The target is phospholipase A2 from Engystomops pustulosus.

Target sequence: MVLEVLNRRVSDFNFYGCQCGFGFGRQIVDGIDRCCYELRCCMTPFRTDKCRPQEVSFYYTYRNGTITCDDEDKSGCARKSCECAREAVLCFMGQNFSNLNAKYFFLALCDRGRLPC

Starting antibody Fv, numbered sequentially along each chain: VH: EVQLQESGPSLVKPSQTLSLTCSVTGDTEYVFFWSWIRKFPGNKLEYMGYIDYYGGTIYHPSLKSRISITRDTSKNQHYLQLSSVTTEDTATYYCANVALGYWGEGTLVTVSA VL: DIVLTQSPATLSVTPGDSVSLSCRASQSVRKFLHWYQQKSHESPRLLIKYSTTLHSGIPSRFSGSGSGTDFTLSINSVETEDFGMYFCQQLLDYITTFGGGTKLEIK

This is the structural model for those sequences.
């Protein structure tokens, strides 16, 4: 989804700000980072031992600027994960990507802790 | 605080593989990158590369064909392997996190026939 | 590679003197430069992070300044424990580089 819609690799976000990737830190440094925070908060409520939203595969269609989640079970792990991923990608489309903030976490600039949802 | 400790052989023969272990203890929840750095005779420091918490690695281009950095998350250890060593690889080897400023004590590795 | 050039190579001083050590980068590293001290038979000790920020536990006689390409480490009233090697390090690239070092020695 990220590569197809945004022409970016998931790895471009691994160390972006404080909320992307591992999500460790108490800051939000820009709009991309806020999108990552919202993604984590979207996925947290349904995470279980049997549902790992960051690892589950899901089906989607991208046509004419529209992202459709195709998993039939609307309450299933794959469907919920896709819906969260879709919202995050739509959020990213409205934001400016900062090459400096893309390594913010690597530079150890984040305060310790997690930002609560 | 974080403590880092290097371990491994202090003498390696030319053409062999140098293998070192870094053991990490203490407040490790905030340490997401593990680096290897070496100091040559004459005090020249060379950043060799790192491994991140996703398992991704970045290596110095001059070492890319000979270096491997790996980790075992269950043991809080990470490992350096440098193949086909020569006497020019004689150095003190450090494991570190350079953004946070954590360094191990260093271990001298001598490459000699 | 970003080359860091430190000067002078050796600085001989008497305890109580104030000194400045220079680090110049071959291209802008913005504020992403650390200063380290390394005494004989010890591992490097982080002194200054991000050009100007004093690391926790480091005496206030140490200070850093500069941005872009020109950086300075200052020691106000050198103490006998301060003698040793000083290195700068740039963190703008994922493959970081170090300066050649400045030896601070007793006159």
């Amino acid at each position: 989804m990220v590569l197809e819609v945004l022409n970016r690799r998931v790895s471009d976000f691994n160390f972006y700000g404080c909320q992307c990737g591992f999500g460790f830190g108490r800051q939000i440094v820009d709009g991309i980072d806020r999108c990552c925070y919202e993604l984590r908060c979207c996925m947290t409520p349904f995470r279980t031992d049997k549902c790992r939203p960051q690892e589950v595969s899901f089906y989607y269609t991208y046509r004419n600027g529209t992202i459709t989640c195709d998993d039939e079970d609307k309450s299933g792990c794959a469907r919920k994960s896709c819906e969260c991923a879709r919202e995050a990608v739509l959020c990213f489309m409205g934001q400016n990507f900062s090459n400096l903030n893309a390594k913010y976490f690597f530079l150890a600039l984040c305060d310790r802790g997690r930002l609560p949802c | 605080e974080v403590q880092l400790q290097e371990s491994g052989p202090s003498l390696v023969k030319p053409s062999q593989t140098l293998s070192l272990t870094c053991s990490v203890t203490g407040d490790t929840e905030y340490v997401f990158f593990w680096s290897w750095i070496r100091k040559f005779p004459g005090n020249k420091l060379e950043y060799m590369g790192y491994i991140d918490y996703y398992g991704g690695t970045i290596y110095h281009p001059s070492l890319k064909s000979r270096i491997s950095i790996t980790r075992d998350t269950s043991k809080n250890q990470h490992y350096l392997q440098l193949s086909s060593v020569t006497t020019e690889d004689t150095a003190t080897y450090y494991c570190a996190n350079v953004a946070l400023g954590y360094w191990g004590e260093g271990t001298l590795v001598t490459v000699s026939a | 590679d970003i080359v860091l050039t430190q000067s002078p190579a050796t600085l001989s001083v008497t305890p109580g003197d104030s000194v400045s050590l220079s680090c110049r980068a071959s291209q802008s590293v913005r504020k992403f430069l650390h200063w380290y001290q390394q005494k004989s038979h010890e591992s490097p000790r982080l002194l200054i992070k991000y050009s100007t920020t004093l690391h926790s536990g480091i005496p206030s006689r140490f200070s850093g300044s500069g941005s872009g390409t020109d950086f300075t480490l200052s020691i106000n009233s050198v103490e006998t424990e301060d003698f040793g090697m000083y290195f700068c390090q740039q963190l703008l690239d994922y493959i970081t580089t170090f300066g050649g070092g400045t030896k601070l020695e007793i006159k």

All structures and binding effects here are computed rather than measured, and may be mistaken.

Heavy F32P, in CDR-H1, is predicted to enhance affinity over the starting design. The phenylalanine lies against target F22, F24 and F105, whereas proline meets target F15, F105 and F106, and neighbouring heavy F33 lets go of target F15. A compact, rigid ring may fit this aromatic cluster more easily. This variant becomes the incumbent, the design on which further mutations are made.

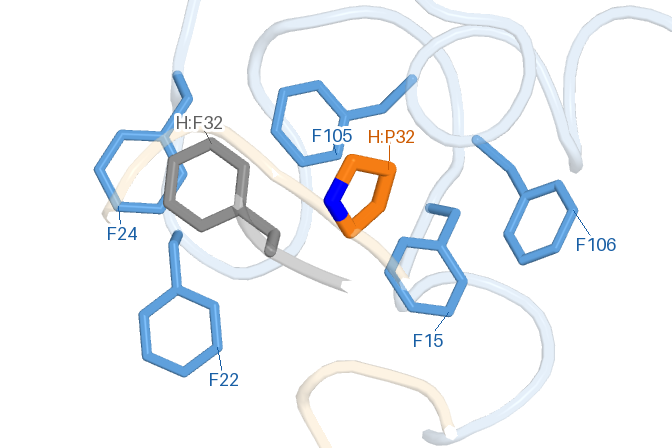
Heavy F32P, with the old side chain gray, the new one orange and target F15, F22, F24, F105 and F106 blue. The close-ups each come from a single predicted structure, whose polar contacts are dashed; the text counts only contacts that most of the models share.

Next to the incumbent, the variant with heavy Y50V and heavy Y54G is predicted to bind far worse. In CDR-H2, heavy Y50 rests on target F106, and heavy Y54 on target N14, F15 and F22. No reliable pose emerges for the variant. Losing so much aromatic surface is a plausible cause, though the two mutations cannot be separated.

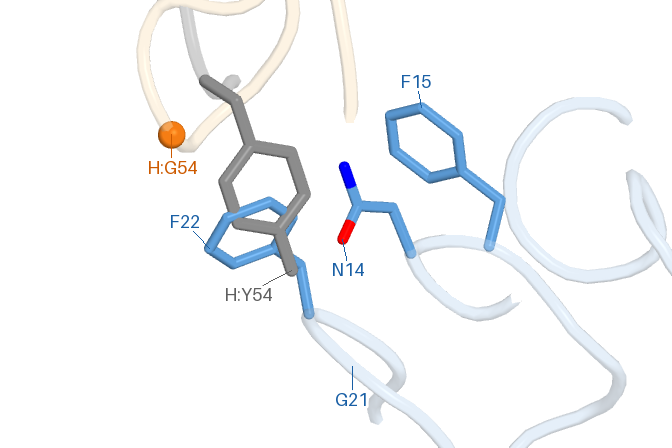
Heavy Y54G with target N14, F15, G21 and F22.

For heavy D27L with light Y94F, the computed verdict is strongly destabilizing for binding. Heavy D27 forms a salt bridge with target R112, and light Y94, in CDR-L3, lies against target K103 and F106. The mutations remove a charge and a hydroxyl, but the variant cannot be placed with confidence, and which loss matters stays open.

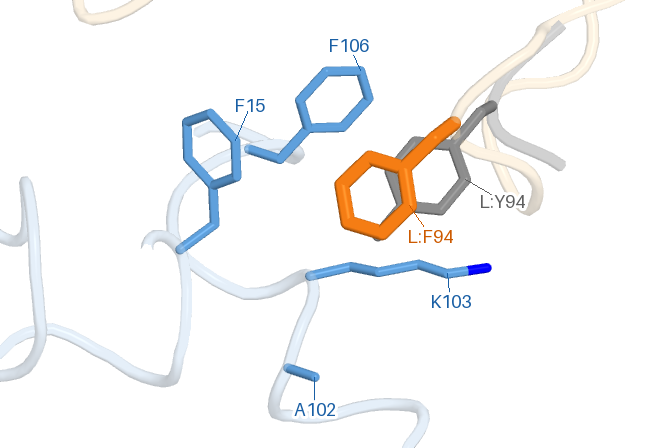
Light Y94F with target F15, A102, K103 and F106.

Should the binder carry heavy L100Y, its affinity is expected to rise. Leucine and tyrosine at this CDR-H3 position both touch target A108, and heavy E29 now reaches target F24. The broader ring may cover the target loop better, although its partner is unchanged. The mutation is carried forward.

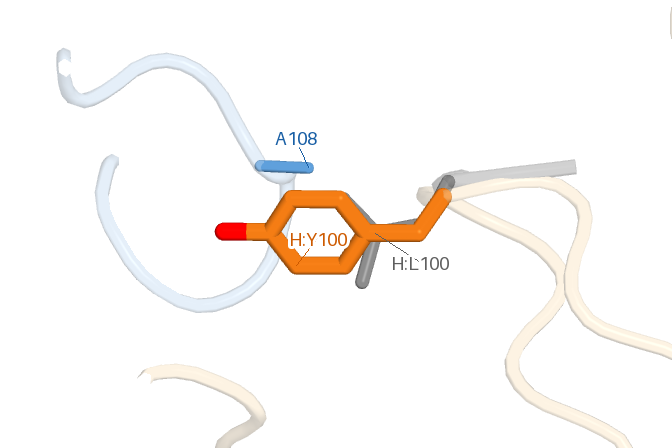
Heavy L100Y beside target A108.

Introducing heavy Y54F and heavy I58L increases predicted affinity, and both join the incumbent. Heavy Y54 touches target N14 and F15 and hydrogen-bonds to the backbone of target F22. Phenylalanine trades that bond for packing against target G21 and F22, while heavy position 58 makes no lasting contact with either side chain. Elsewhere, heavy P32 gains target F22, light Y50 gains a hydrogen bond to the target A108 backbone, and heavy D27 loses its salt bridge. Neither mutation can take the credit alone.

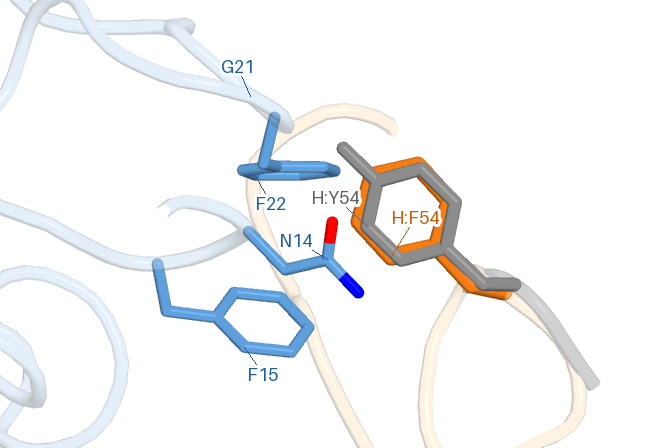
Heavy Y54F with target N14, F15, G21 and F22.

Light Y50R, in CDR-L2, is modelled as affinity-reducing and is dropped. Tyrosine hydrogen-bonds to the backbone of target L107 and A108 and leans on target L109. Arginine keeps only the last contact, suggesting that its flexible chain cannot stand in for a hydroxyl held on a ring. Heavy Y30 also loses a hydrogen bond to target R112, and heavy Y53 loses target F15.

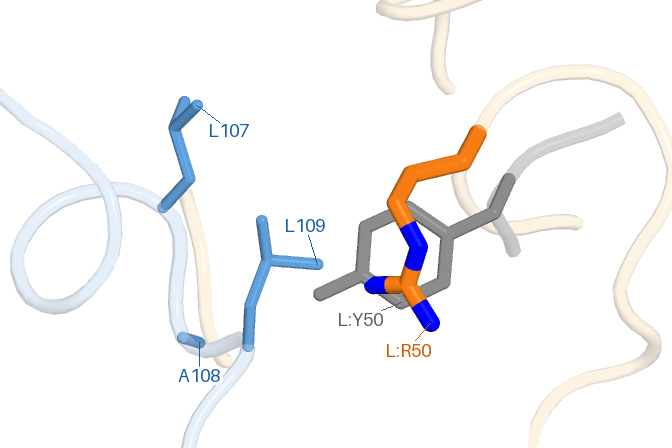
Light Y50R with target L107, A108 and L109.

Compared with the incumbent, the variant with heavy V31L and light T96V binds better in the prediction, and both are kept. Heavy position 31 only grazes target F22 before and after, and light V96 brushes target F106 where threonine has no stable contact. The clearer gains lie elsewhere: heavy F33 picks up target F15 and F105, and light L91 picks up target L107. The benefit may therefore be indirect, through how the loops settle.

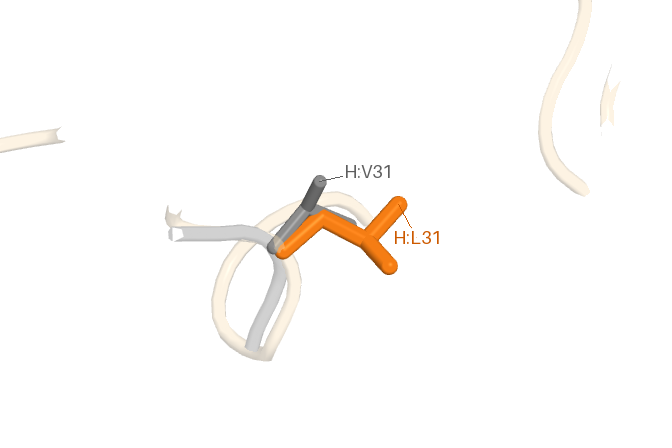
Heavy V31L, with no target residue near enough to draw.

For heavy F54Y with heavy A99S, the predicted verdict is roughly neutral, so the incumbent stays. Tyrosine recovers its hydrogen bond to the target F22 backbone but gives up packing on target G21 and F22. Serine, in CDR-H3, bonds to the target F106 backbone, where alanine only skims target F106, L107 and A108. New hydrogen bonds may merely repay the cost of taking polar groups out of water.

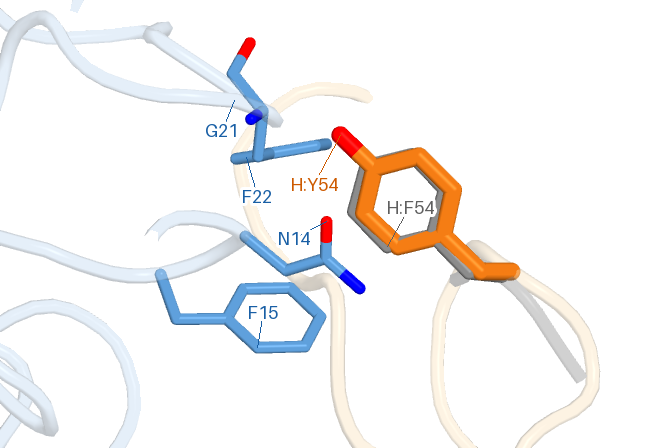
Heavy F54Y with target N14, F15, G21 and F22.

If the binder carries heavy P32F and heavy Y53F, its affinity is expected to fall, and neither is kept. Both original residues touch target F15 and F22. Heavy F32 instead meets target F22, F24 and F105, and heavy F53 meets target F22 and F105. Both thus abandon target F15, a possible cost that the returning heavy D27 salt bridge does not offset.

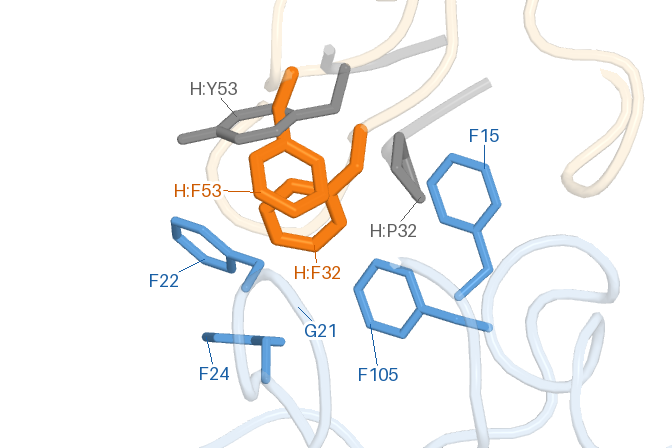
Heavy P32F and heavy Y53F with target F15, G21, F22, F24 and F105.

Introducing heavy E29Y and heavy D52M sharply decreases predicted affinity. Tyrosine keeps little of the glutamate's contact with target F24, while methionine adds target F22 to the aspartate's contact with target F15. Although other contacts form, heavy Y53 and F54 both lose target F15, and the latter also loses target G21. Methionine may crowd its CDR-H2 neighbours, but either mutation could be responsible.

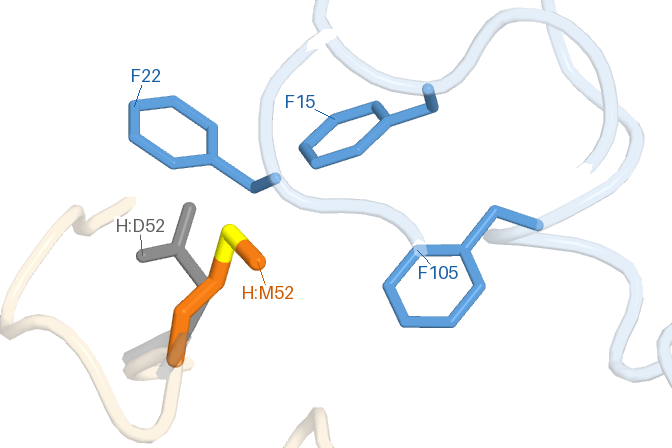
Heavy D52M with target F15, F22 and F105, the old binder laid onto the new pose.

Heavy E29L with heavy F54P is modelled as strongly affinity-reducing. Leucine preserves the contact with target F24, but proline keeps only target F15 and F22, losing target N14 and G21. Heavy P32 shifts from target F22 to F105, heavy F33 loses target F105, and heavy Y50 loses target F106. Proline may distort CDR-H2, though its effect is not isolated.

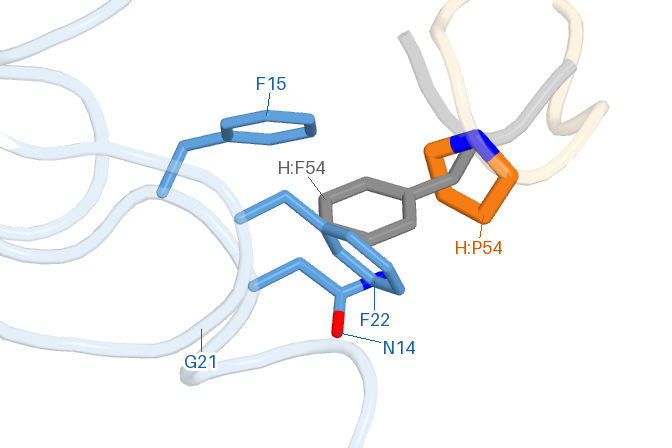
Heavy F54P with target N14, F15, G21 and F22.

Against the incumbent, the variant with heavy L31F and light D93I is predicted to bind far worse. Heavy position 31 moves from grazing target F22 to lying against target R112. Light position 93 keeps a faint contact with target K103 and loses one with target F106. Meanwhile heavy E29 leaves target F24 and heavy F33 leaves target F15 and F105, so a rearranged CDR-H1 may contribute, despite gains at heavy Y30 and P32.

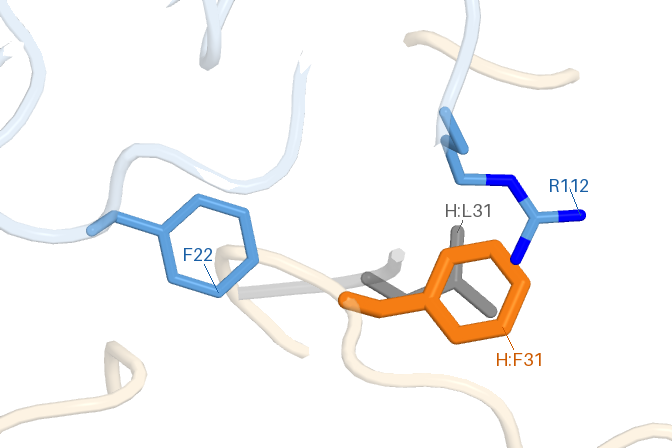
Heavy L31F with target F22 and R112.

For heavy F54Y with light R30E, the computed verdict is strongly destabilizing for binding. Tyrosine again swaps packing for a bond to the target F22 backbone, and heavy Y53 loses target F15. Light position 30, in CDR-L1, hardly reaches target L100 with either charge. Since heavy F54Y is about neutral alongside heavy A99S, suspicion falls on the charge reversal, though its contacts do not explain the drop.

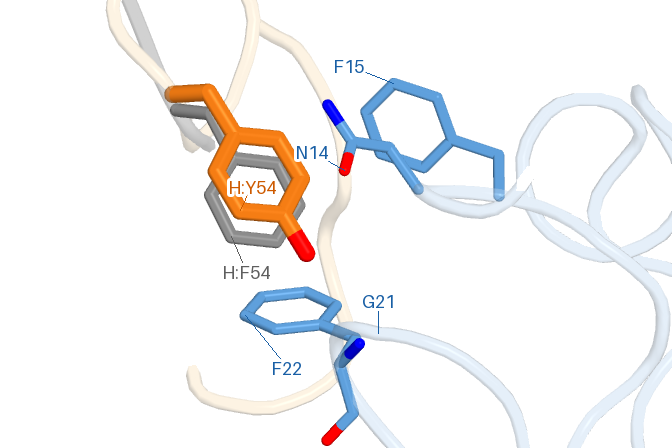
Heavy F54Y beside target N14, F15, G21 and F22.

Should the binder carry heavy F33I, its affinity is expected to fall. Phenylalanine spans target F15, F105 and F106, whereas isoleucine misses target F105. Heavy P32 takes up that contact, but heavy Y53 loses target F15. The shorter, branched side chain probably fills this aromatic patch less well, and the incumbent stands.

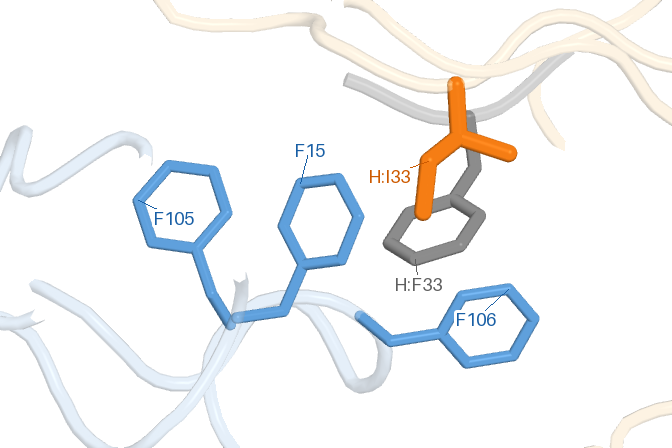
Heavy F33I with target F15, F105 and F106.

Introducing light Y50V greatly decreases predicted affinity. Valine touches target L107 and L109 but cannot make the tyrosine's hydrogen bonds to the target backbone. The pose shifts, and target R112 passes from heavy Y30 to heavy D27 and E29. Arginine here loses the same bonds, which supports their importance.

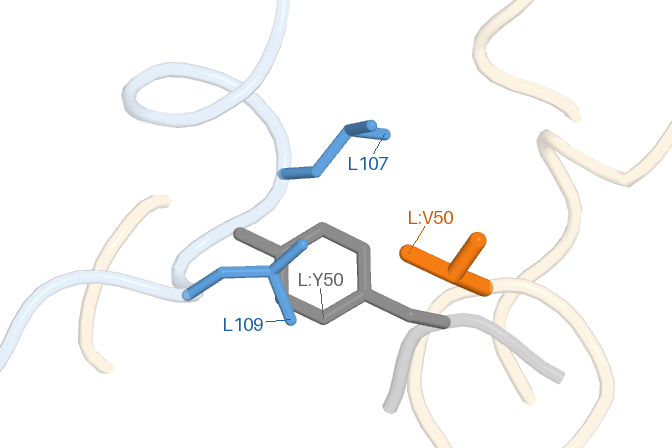
Light Y50V with target L107 and L109, the old binder laid onto the new pose.

Heavy Y30S with heavy F33L is modelled as strongly affinity-reducing. Serine retains the tyrosine's contacts with target F24 and R112, including the hydrogen bond, while leucine, like isoleucine, misses target F105. Heavy Y53 and F54 also lose target F15, although the heavy D27 salt bridge returns. This fits a need for a ring at heavy position 33, but the smaller serine may share the blame.

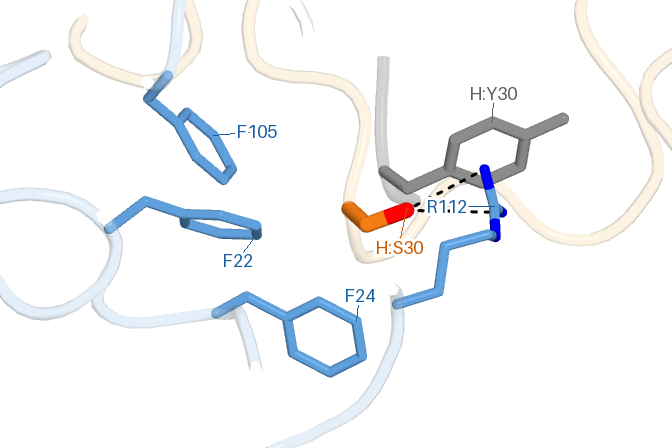
Heavy Y30S with target F22, F24, F105 and R112.

The best design overall carries heavy V31L, F32P, Y54F, I58L and L100Y with light T96V. It has a confidently modelled interface and is predicted to bind far better than the start.

Final sequence: VH: EVQLQESGPSLVKPSQTLSLTCSVTGDTEYLPFWSWIRKFPGNKLEYMGYIDYFGGTLYHPSLKSRISITRDTSKNQHYLQLSSVTTEDTATYYCANVAYGYWGEGTLVTVSA VL: DIVLTQSPATLSVTPGDSVSLSCRASQSVRKFLHWYQQKSHESPRLLIKYSTTLHSGIPSRFSGSGSGTDFTLSINSVETEDFGMYFCQQLLDYIVTFGGGTKLEIK

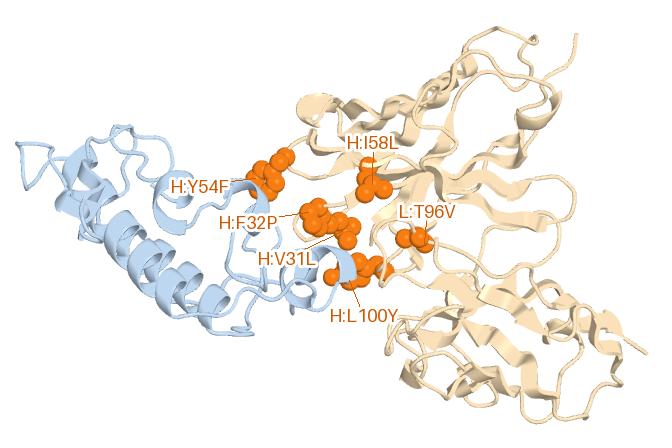
The final complex, with the target pale blue, the binder pale orange and side chains that differ from the start as orange spheres.

The predictions favor a binder that covers the target's phenylalanines, F15, F22, F24, F105 and F106, with rings. Compact proline suits heavy position 32 and phenylalanine suits heavy 33, supported by aromatics at heavy 30, 50, 53 and 54, the last apparently accepting either phenylalanine or tyrosine. Along target L107 to L109, they favor tyrosine at light 50 for its backbone hydrogen bonds, and tyrosine over leucine at heavy 100. Light F32, L91, L92 and Y94 complete the interface around the target helix bearing K103 and L107.

They disfavor replacing heavy F33 or light Y50 with non-aromatic side chains and, on the less certain evidence of paired mutations, stripping rings from CDR-H2, further enlarging heavy L31 or D52, reversing the charge of light R30, or combining heavy D27L with light Y94F. Keeping CDR-H2 against target F15 appears to matter more than recovering the salt bridge to target R112.